The target is a redox-active protein from Marinilabilia.

Target sequence: MVPNVPVKKEFENASGYYHHPDYRYNCAQAMVCHFGGSEADISEMKPMGSGRAPKGYCGALHGALVLLDKHPLSQNACIKAFSEETGSPFCRQIRKQGTISCRRCIEIADKTLSSFLQQNL

Starting antibody Fv, numbered sequentially along each chain: VH: QVQLQQSGPRLVRPSQTLSLTCAISGDSVSKNIVAWSWIRQSPSRGLEWLGRTYFVNEWINDYAVSVKSRITVNPDTSRNQFTLQLNSVTPEDTALYYCARYSEWLSPGDEYIHYWGQGTLVTVSS VL: QSALTQPASVSGSPGQSITISCTGTSSDVEYFNFVSWYQQHPDKAPKVLLYEVSKRPSGVSSRFSGSKSGNTASLTISGLQAEDQADYHCSSLANVDRWVFGGGTKLTVL

Backbone model:
């Protein structure tokens, strides 16, 4: 993944792909698809839903980090910004708090990643 | 051409604060998504990253767990430099200290990505 | 107790190829491409050889190449030369707010 991957404009944000009747994507797949990831990249995200992402990260956050591969400073900033808004980078802790939906996590991850891409255009 | 020039005392007494400065030429300390780091090297621990500062919408500081309670890394935009402060030093803090620059938005193959200062040997002793 | 494990030393003869390994966690090595390699001669600052696992900065010989498999990154030096005698460090810019280094490998050219 590279930071200048074009954003698909089928939906206003990545949450449009989440549990879409035709796509049936999880949080991580929705992120990668929306930001123009390949079919292989989207397929690799299939097991990353429901708290199964590496380190137990939220799937939407993990999708953003995959899109920021080779850009560790942007990854770290993304984790911090996402966590400030959701309360935690970890799926289990976000669910325990119960105040933020999976769709909202996708919207937050989308907003955070989009701000990095805009700064570098 | 980016250059990093380090300065600061080479002898610090135990319990005092170690302070080093890294002056930057050929780049700006406030350049977007560029990390300004401090690393030290000793025979017993090898290379050890201490912390960094970088700007992404706001200034972000990351510090190594081993020194997090004692370290501050600050940018100084008016002088185009960044500093290390390490409080309450002991002889275990004796090391060769490097400042370093990392940028992830440069063209592929750009040697700017991982540039290091010249090093400053700091001895902590009475 | 380095976060990345390297052999303490390796040796080779001029003209041979050698490989230095760097083993870490899935987060540090496998999942992302954050591994870099540095060459350090005595009394000198480290010099980057490779970044993003396998990319060479301008001015670095094509004799230096990098790869990874699972949790292990590898630096390969082909056509070994006397000036390659140095310490070699791997690092990973891990995505949990730190930059981790291996313990270093002393390469001796016999």

All structures and binding changes here are computed predictions, not measurements.

Would heavy-chain V34→F + light-chain F34→Y tighten or loosen the grip on the target?

Prediction: Tighten it. In CDR-L1, the tyrosine keeps phenylalanine's packing against target K70, P72 and Q75, and adds hydrogen bonds to Q75 and the backbone of K70 and H71. Heavy-chain position 34, in CDR-H1, only grazes target L73 either way. The new hydroxyl is therefore the likelier source of the gain, though neither substitution is tested alone. This candidate becomes the baseline.

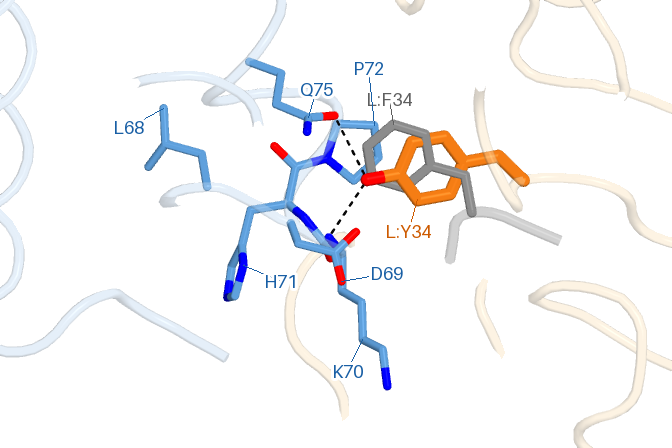
Light-chain F34→Y beside target K70, H71, P72 and Q75, with the old side chain gray, the new one orange and target residues blue. Each close-up shows one of several predicted models, with close polar atoms joined by dashes; a bond that most other predictions lack is treated as absent in the text.

Does heavy-chain A35→V + N57→E hurt binding?

Prediction: Yes, badly, and the baseline stays. Heavy-chain A35 rests against target L73, while N57 in CDR-H2 touches target F116 and hydrogen-bonds to Q119. The candidate cannot be placed reliably on the target. Valine may crowd L73, or glutamate's charge may be poorly suited to lying beside F116.

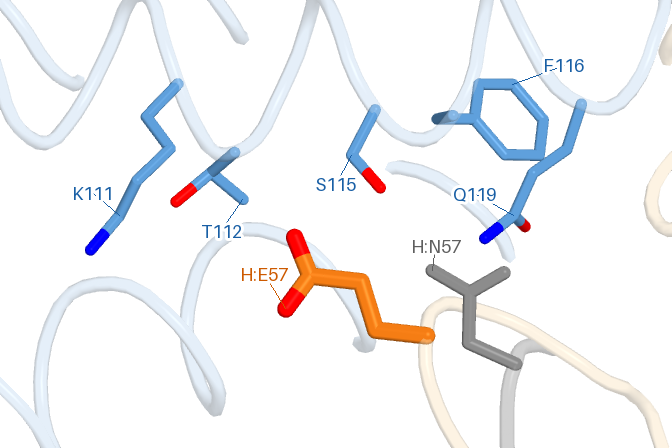
Heavy-chain N57→E near target S115, F116 and Q119.

Does heavy-chain I33→L + N57→F favour or disfavour binding?

Prediction: It disfavours binding, so neither substitution is kept. Heavy-chain position 33 remains in only glancing contact. F57 still lies against target F116 and Q119, but its ring cannot make asparagine's hydrogen bond. A rigid aromatic may fit too poorly to repay that loss, although contacts elsewhere also shift.

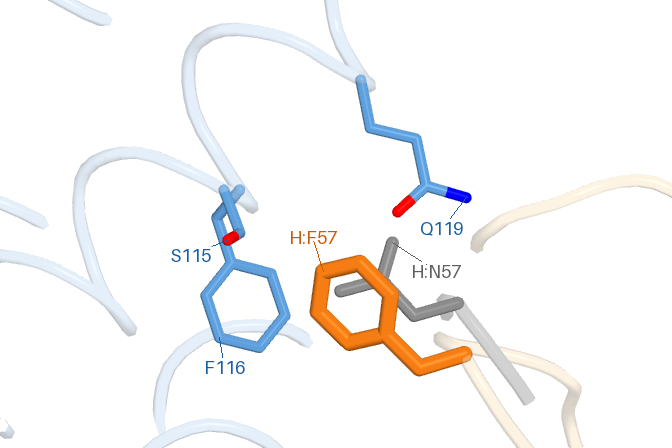
Heavy-chain N57→F near target S115, F116 and Q119.

Would heavy-chain W105→P + light-chain Y34→F tighten or loosen the grip?

Prediction: Loosen it greatly, leaving no dependable model of the complex. In the baseline, which stands, heavy-chain W105 covers target M1, V2 and H71. Proline removes that broad surface and may bend CDR-H3, while the light-chain substitution deletes the hydrogen-bonding hydroxyl. The starting design docks with light-chain F34, which casts suspicion on the proline.

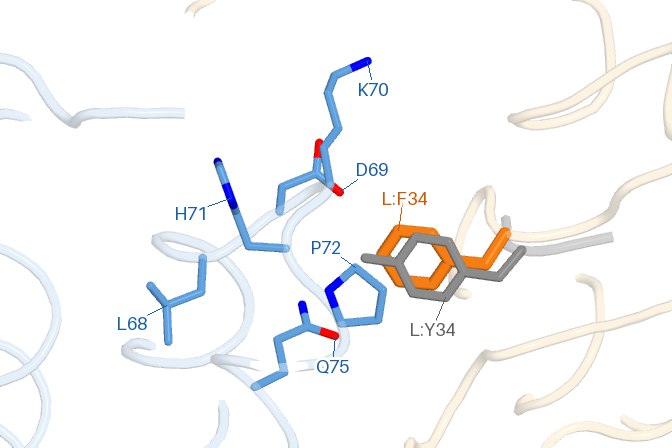
Light-chain Y34→F beside target K70, H71, P72 and Q75.

Does heavy-chain I33→N + E58→R hurt binding?

Prediction: No, it helps. Where heavy-chain I33 merely brushes target L73, asparagine hydrogen-bonds to target S74. In CDR-H2, E58 holds a negative charge near target E84, and arginine turns that likely repulsion into a salt bridge. Either substitution could account for the gain, and both enter the baseline.

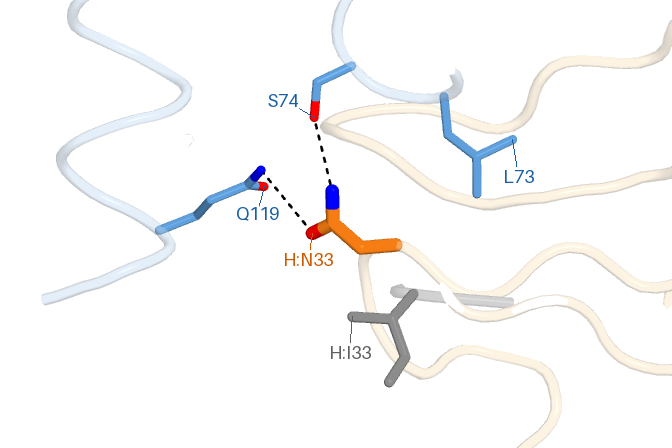
Heavy-chain I33→N near target L73, S74 and Q119.

Does heavy-chain N33→I + Y102→M favour or disfavour binding?

Prediction: It strongly disfavours binding, and the candidate, lacking a credible bound structure, is dropped. Isoleucine cannot hydrogen-bond to target S74, and flexible methionine replaces the CDR-H3 ring that lies against target P72 and L73. Earlier baselines tolerate heavy-chain I33, so losing the ring probably costs more.

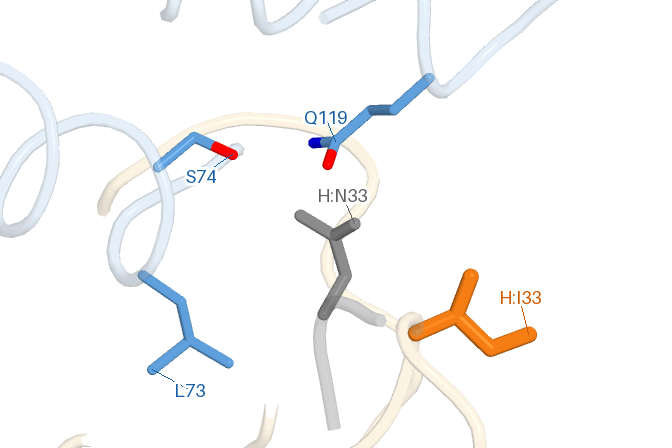
Heavy-chain N33→I, overlaid on the baseline pose, near target L73 and S74.

Would heavy-chain F34→V + N57→L tighten or loosen the grip?

Prediction: Tighten it, and both substitutions carry forward. In the current baseline, heavy-chain N57 hydrogen-bonds to target S115 and touches F116. Leucine gives up that bond but nestles against S115, F116 and Q119, suggesting that a medium-sized nonpolar side chain fits better than glutamate or phenylalanine. Heavy-chain position 34 returns to valine and still hardly reaches target L73.

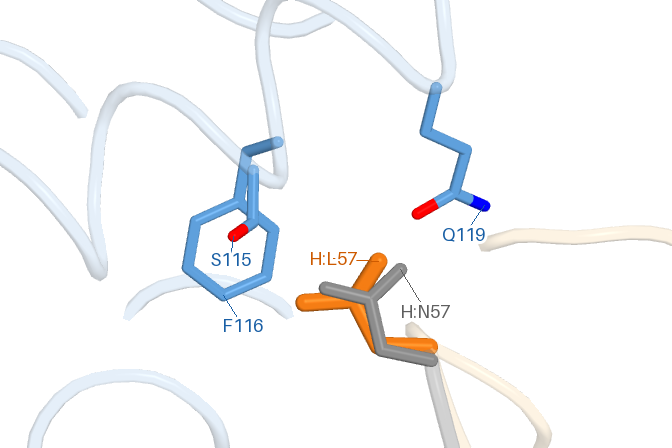
Heavy-chain N57→L near target S115, F116 and Q119.

Does heavy-chain Y102→F + light-chain Y34→W hurt binding?

Prediction: Yes, severely, so the baseline is unchanged. Heavy-chain position 102, beside target P72 and L73, loses only its hydroxyl. Tryptophan is bulkier than light-chain Y34 and may be unable to reproduce its hydrogen bonds to target K70, H71 and Q75. With no trustworthy structure, the cause stays uncertain.

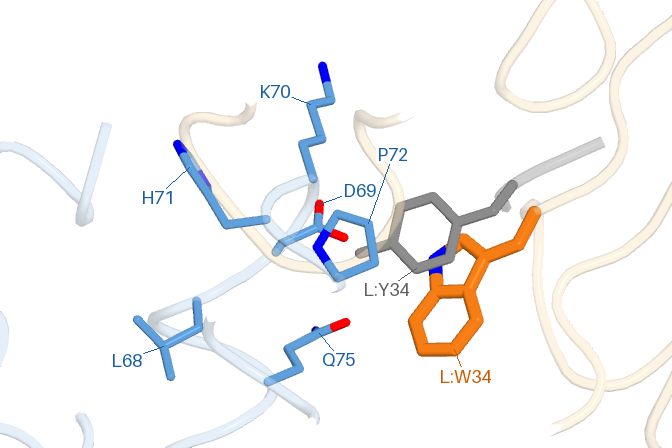
Light-chain Y34→W, overlaid on the baseline pose, near target K70, H71 and Q75.

Does heavy-chain E104→H + light-chain Y34→F favour or disfavour binding?

Prediction: It disfavours binding sharply, with no convincing docking, and is set aside. Heavy-chain E104 in CDR-H3 hydrogen-bonds to the target's S74 side chain and the backbone of L73 and S74. A carboxylate suits the exposed amide groups at the start of a helix, and histidine is probably a poor stand-in. Losing the light-chain hydroxyl may compound the damage.

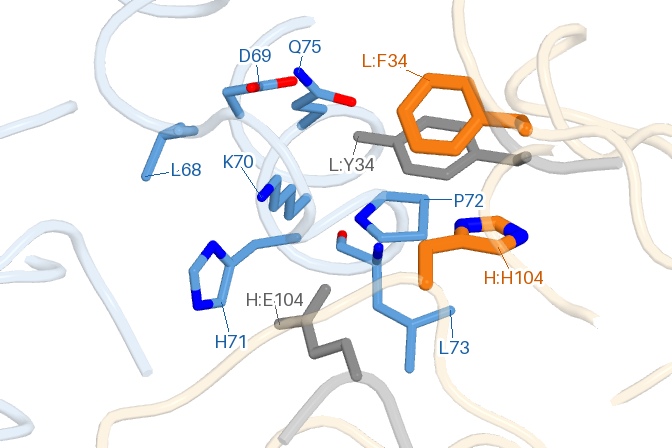
Light-chain Y34→F + heavy-chain E104→H, overlaid on the baseline pose, near target K70, H71, L73 and Q75.

Would heavy-chain Y54→W + Y102→F tighten or loosen the grip?

Prediction: Loosen it considerably, and the baseline holds. Heavy-chain Y54 in CDR-H2 leans on target L73 and hydrogen-bonds to its backbone and to N76, an arrangement tryptophan may disrupt. No reliable complex emerges to check this. Both candidates carrying heavy-chain Y102→F fare badly, so that hydroxyl could matter too.

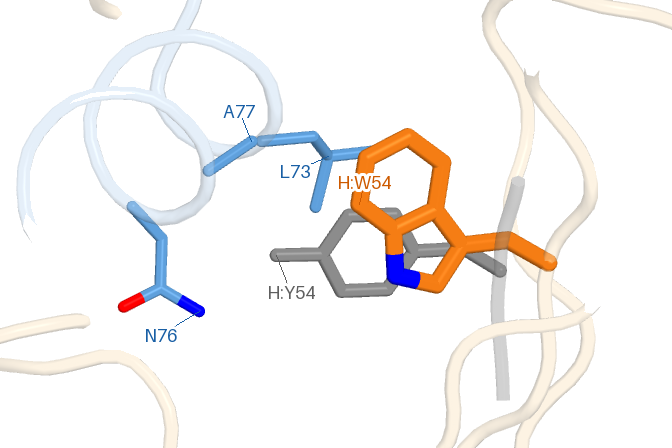
Heavy-chain Y54→W, overlaid on the baseline pose, near target L73, N76 and A77.

Does light-chain L93→I + N95→Y hurt binding?

Prediction: Yes, by a wide margin, and neither substitution is retained. In CDR-L3, L93 touches target P72 and N95 hydrogen-bonds to target K55. Isoleucine branches closer to the backbone and tyrosine is much larger than asparagine, so either might spoil the fit, but the candidate's placement is too uncertain to tell.

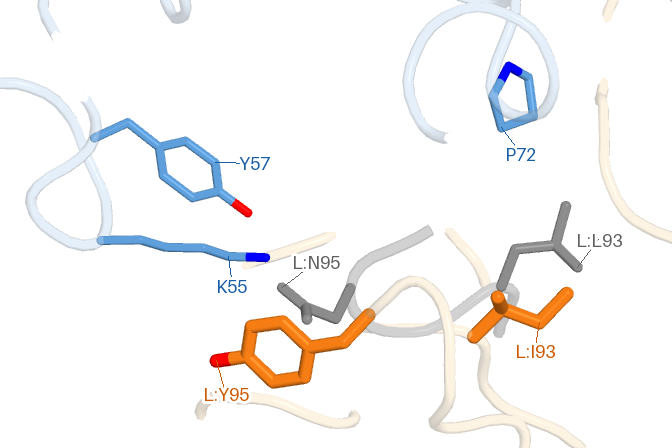
Light-chain L93→I + N95→Y near target K55, Y57 and P72.

Does heavy-chain E104→L + light-chain K55→Y favour or disfavour binding?

Prediction: It heavily disfavours binding, yields no clear binding mode and is discarded. Light-chain K55 in CDR-L2 sits near target K70, so tyrosine should relieve a repulsion between positive charges. Leucine, however, cannot make heavy-chain E104's hydrogen bonds to target L73 and S74, and that loss plausibly outweighs any relief.

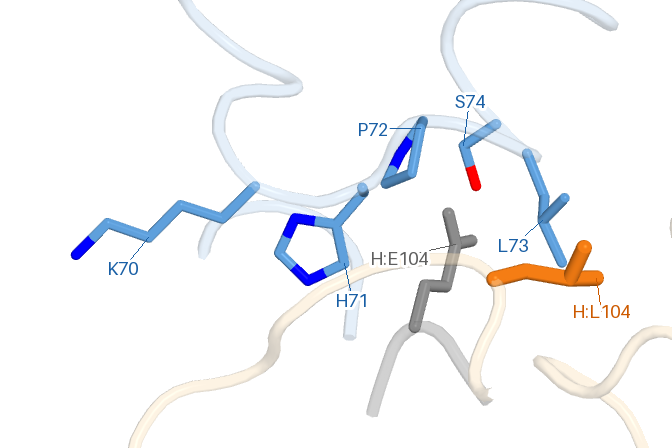
Heavy-chain E104→L, overlaid on the baseline pose, near target H71, L73 and S74.

Would light-chain N95→W + D97→Y tighten or loosen the grip?

Prediction: Loosen it a great deal, so the baseline remains. Light-chain W95 trades the hydrogen bond to target K55 for packing against target Y57, and Y97 settles on target N76, which aspartate only skims. Meanwhile, light-chain V96 loses contact with target P72 and Q75, and light-chain E52 with target K70. The large rings seem to gain their contacts at the expense of the surrounding fit.

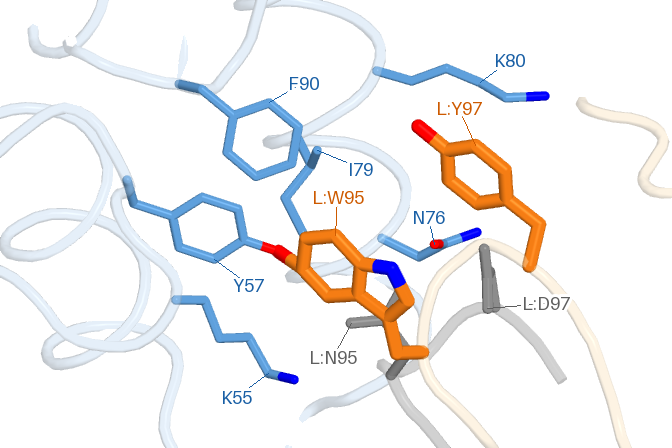
Light-chain N95→W + D97→Y near target K55, Y57 and N76.

Does heavy-chain Y102→L + light-chain S27→G hurt binding?

Prediction: Yes, greatly, and the candidate is dropped. Neither new residue holds a stable contact, so heavy-chain Y102's packing against target P72 and L73 disappears, as does light-chain S27's hydrogen bond to target K55. Heavy-chain E104 also loses its bonds to the target backbone, hinting that the Y102 ring helps position CDR-H3.

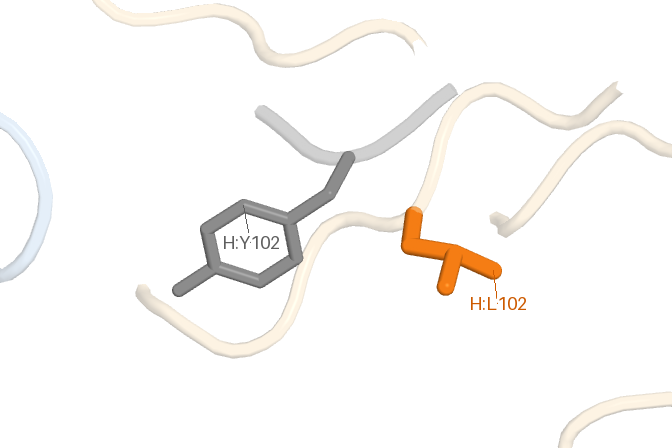
Heavy-chain Y102→L, with the baseline binder overlaid on the candidate's pose.

Does heavy-chain V56→Y + W105→Y favour or disfavour binding?

Prediction: It strongly disfavours binding and is not kept. Heavy-chain V56 in CDR-H2 sits among target L73, A77 and F116, where tyrosine may be too large. Heavy-chain W105 lies against target H71 and N120, which a smaller ring may cover less well. The modelled complex is too doubtful to distinguish these explanations.

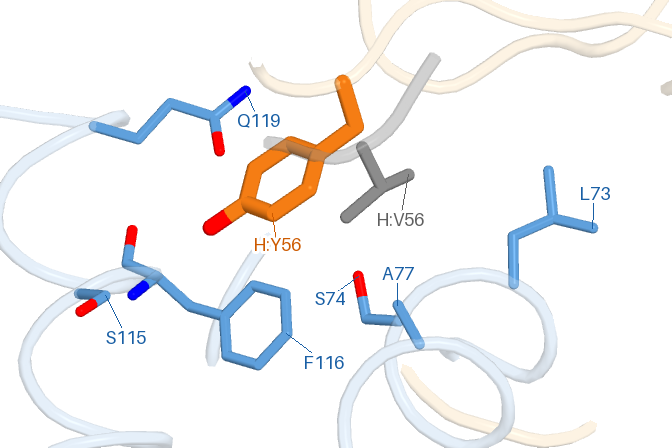
Heavy-chain V56→Y, overlaid on the baseline pose, near target L73, A77 and F116.

The best design carries heavy-chain I33→N + N57→L + E58→R and light-chain F34→Y. It is predicted to bind far better than the starting design, with moderate confidence in its interface.

Final sequence: VH: QVQLQQSGPRLVRPSQTLSLTCAISGDSVSKNNVAWSWIRQSPSRGLEWLGRTYFVLRWINDYAVSVKSRITVNPDTSRNQFTLQLNSVTPEDTALYYCARYSEWLSPGDEYIHYWGQGTLVTVSS VL: QSALTQPASVSGSPGQSITISCTGTSSDVEYFNYVSWYQQHPDKAPKVLLYEVSKRPSGVSSRFSGSKSGNTASLTISGLQAEDQADYHCSSLANVDRWVFGGGTKLTVL

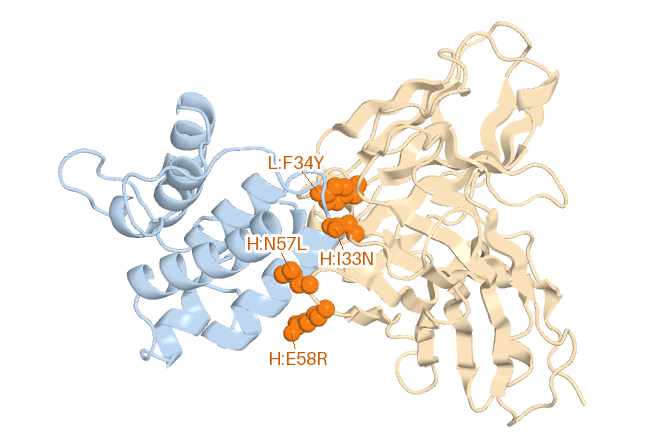
The final complex, with the target pale blue, the binder pale orange and side chains that differ from the start as orange spheres.

The predictions favour a binder that surrounds target P72 and L73 with nonpolar surface and hydrogen-bonds to the nearby backbone. Heavy-chain A35, V56 and aromatic Y102 supply that surface, along with light-chain L93 and V96. The backbone bonds come from a carboxylate at heavy-chain 104 and tyrosines at heavy-chain 54 and light-chain 34.

Around this centre, the favoured heavy chain offers a small polar residue at 33 for target S74, an aliphatic one at 57 for F116, a positive charge at 58 for E84, a negative one at 62 for K80, and tryptophan at 105 for H71. Small polar side chains at light-chain 27 and 95 pair with target K55.

The predictions argue against replacing the central tyrosines, heavy-chain E104 or W105, and against adding bulky aromatics at heavy-chain 56 and 57 or light-chain 95 and 97. Because every candidate changes two residues, each single-position preference remains an inference.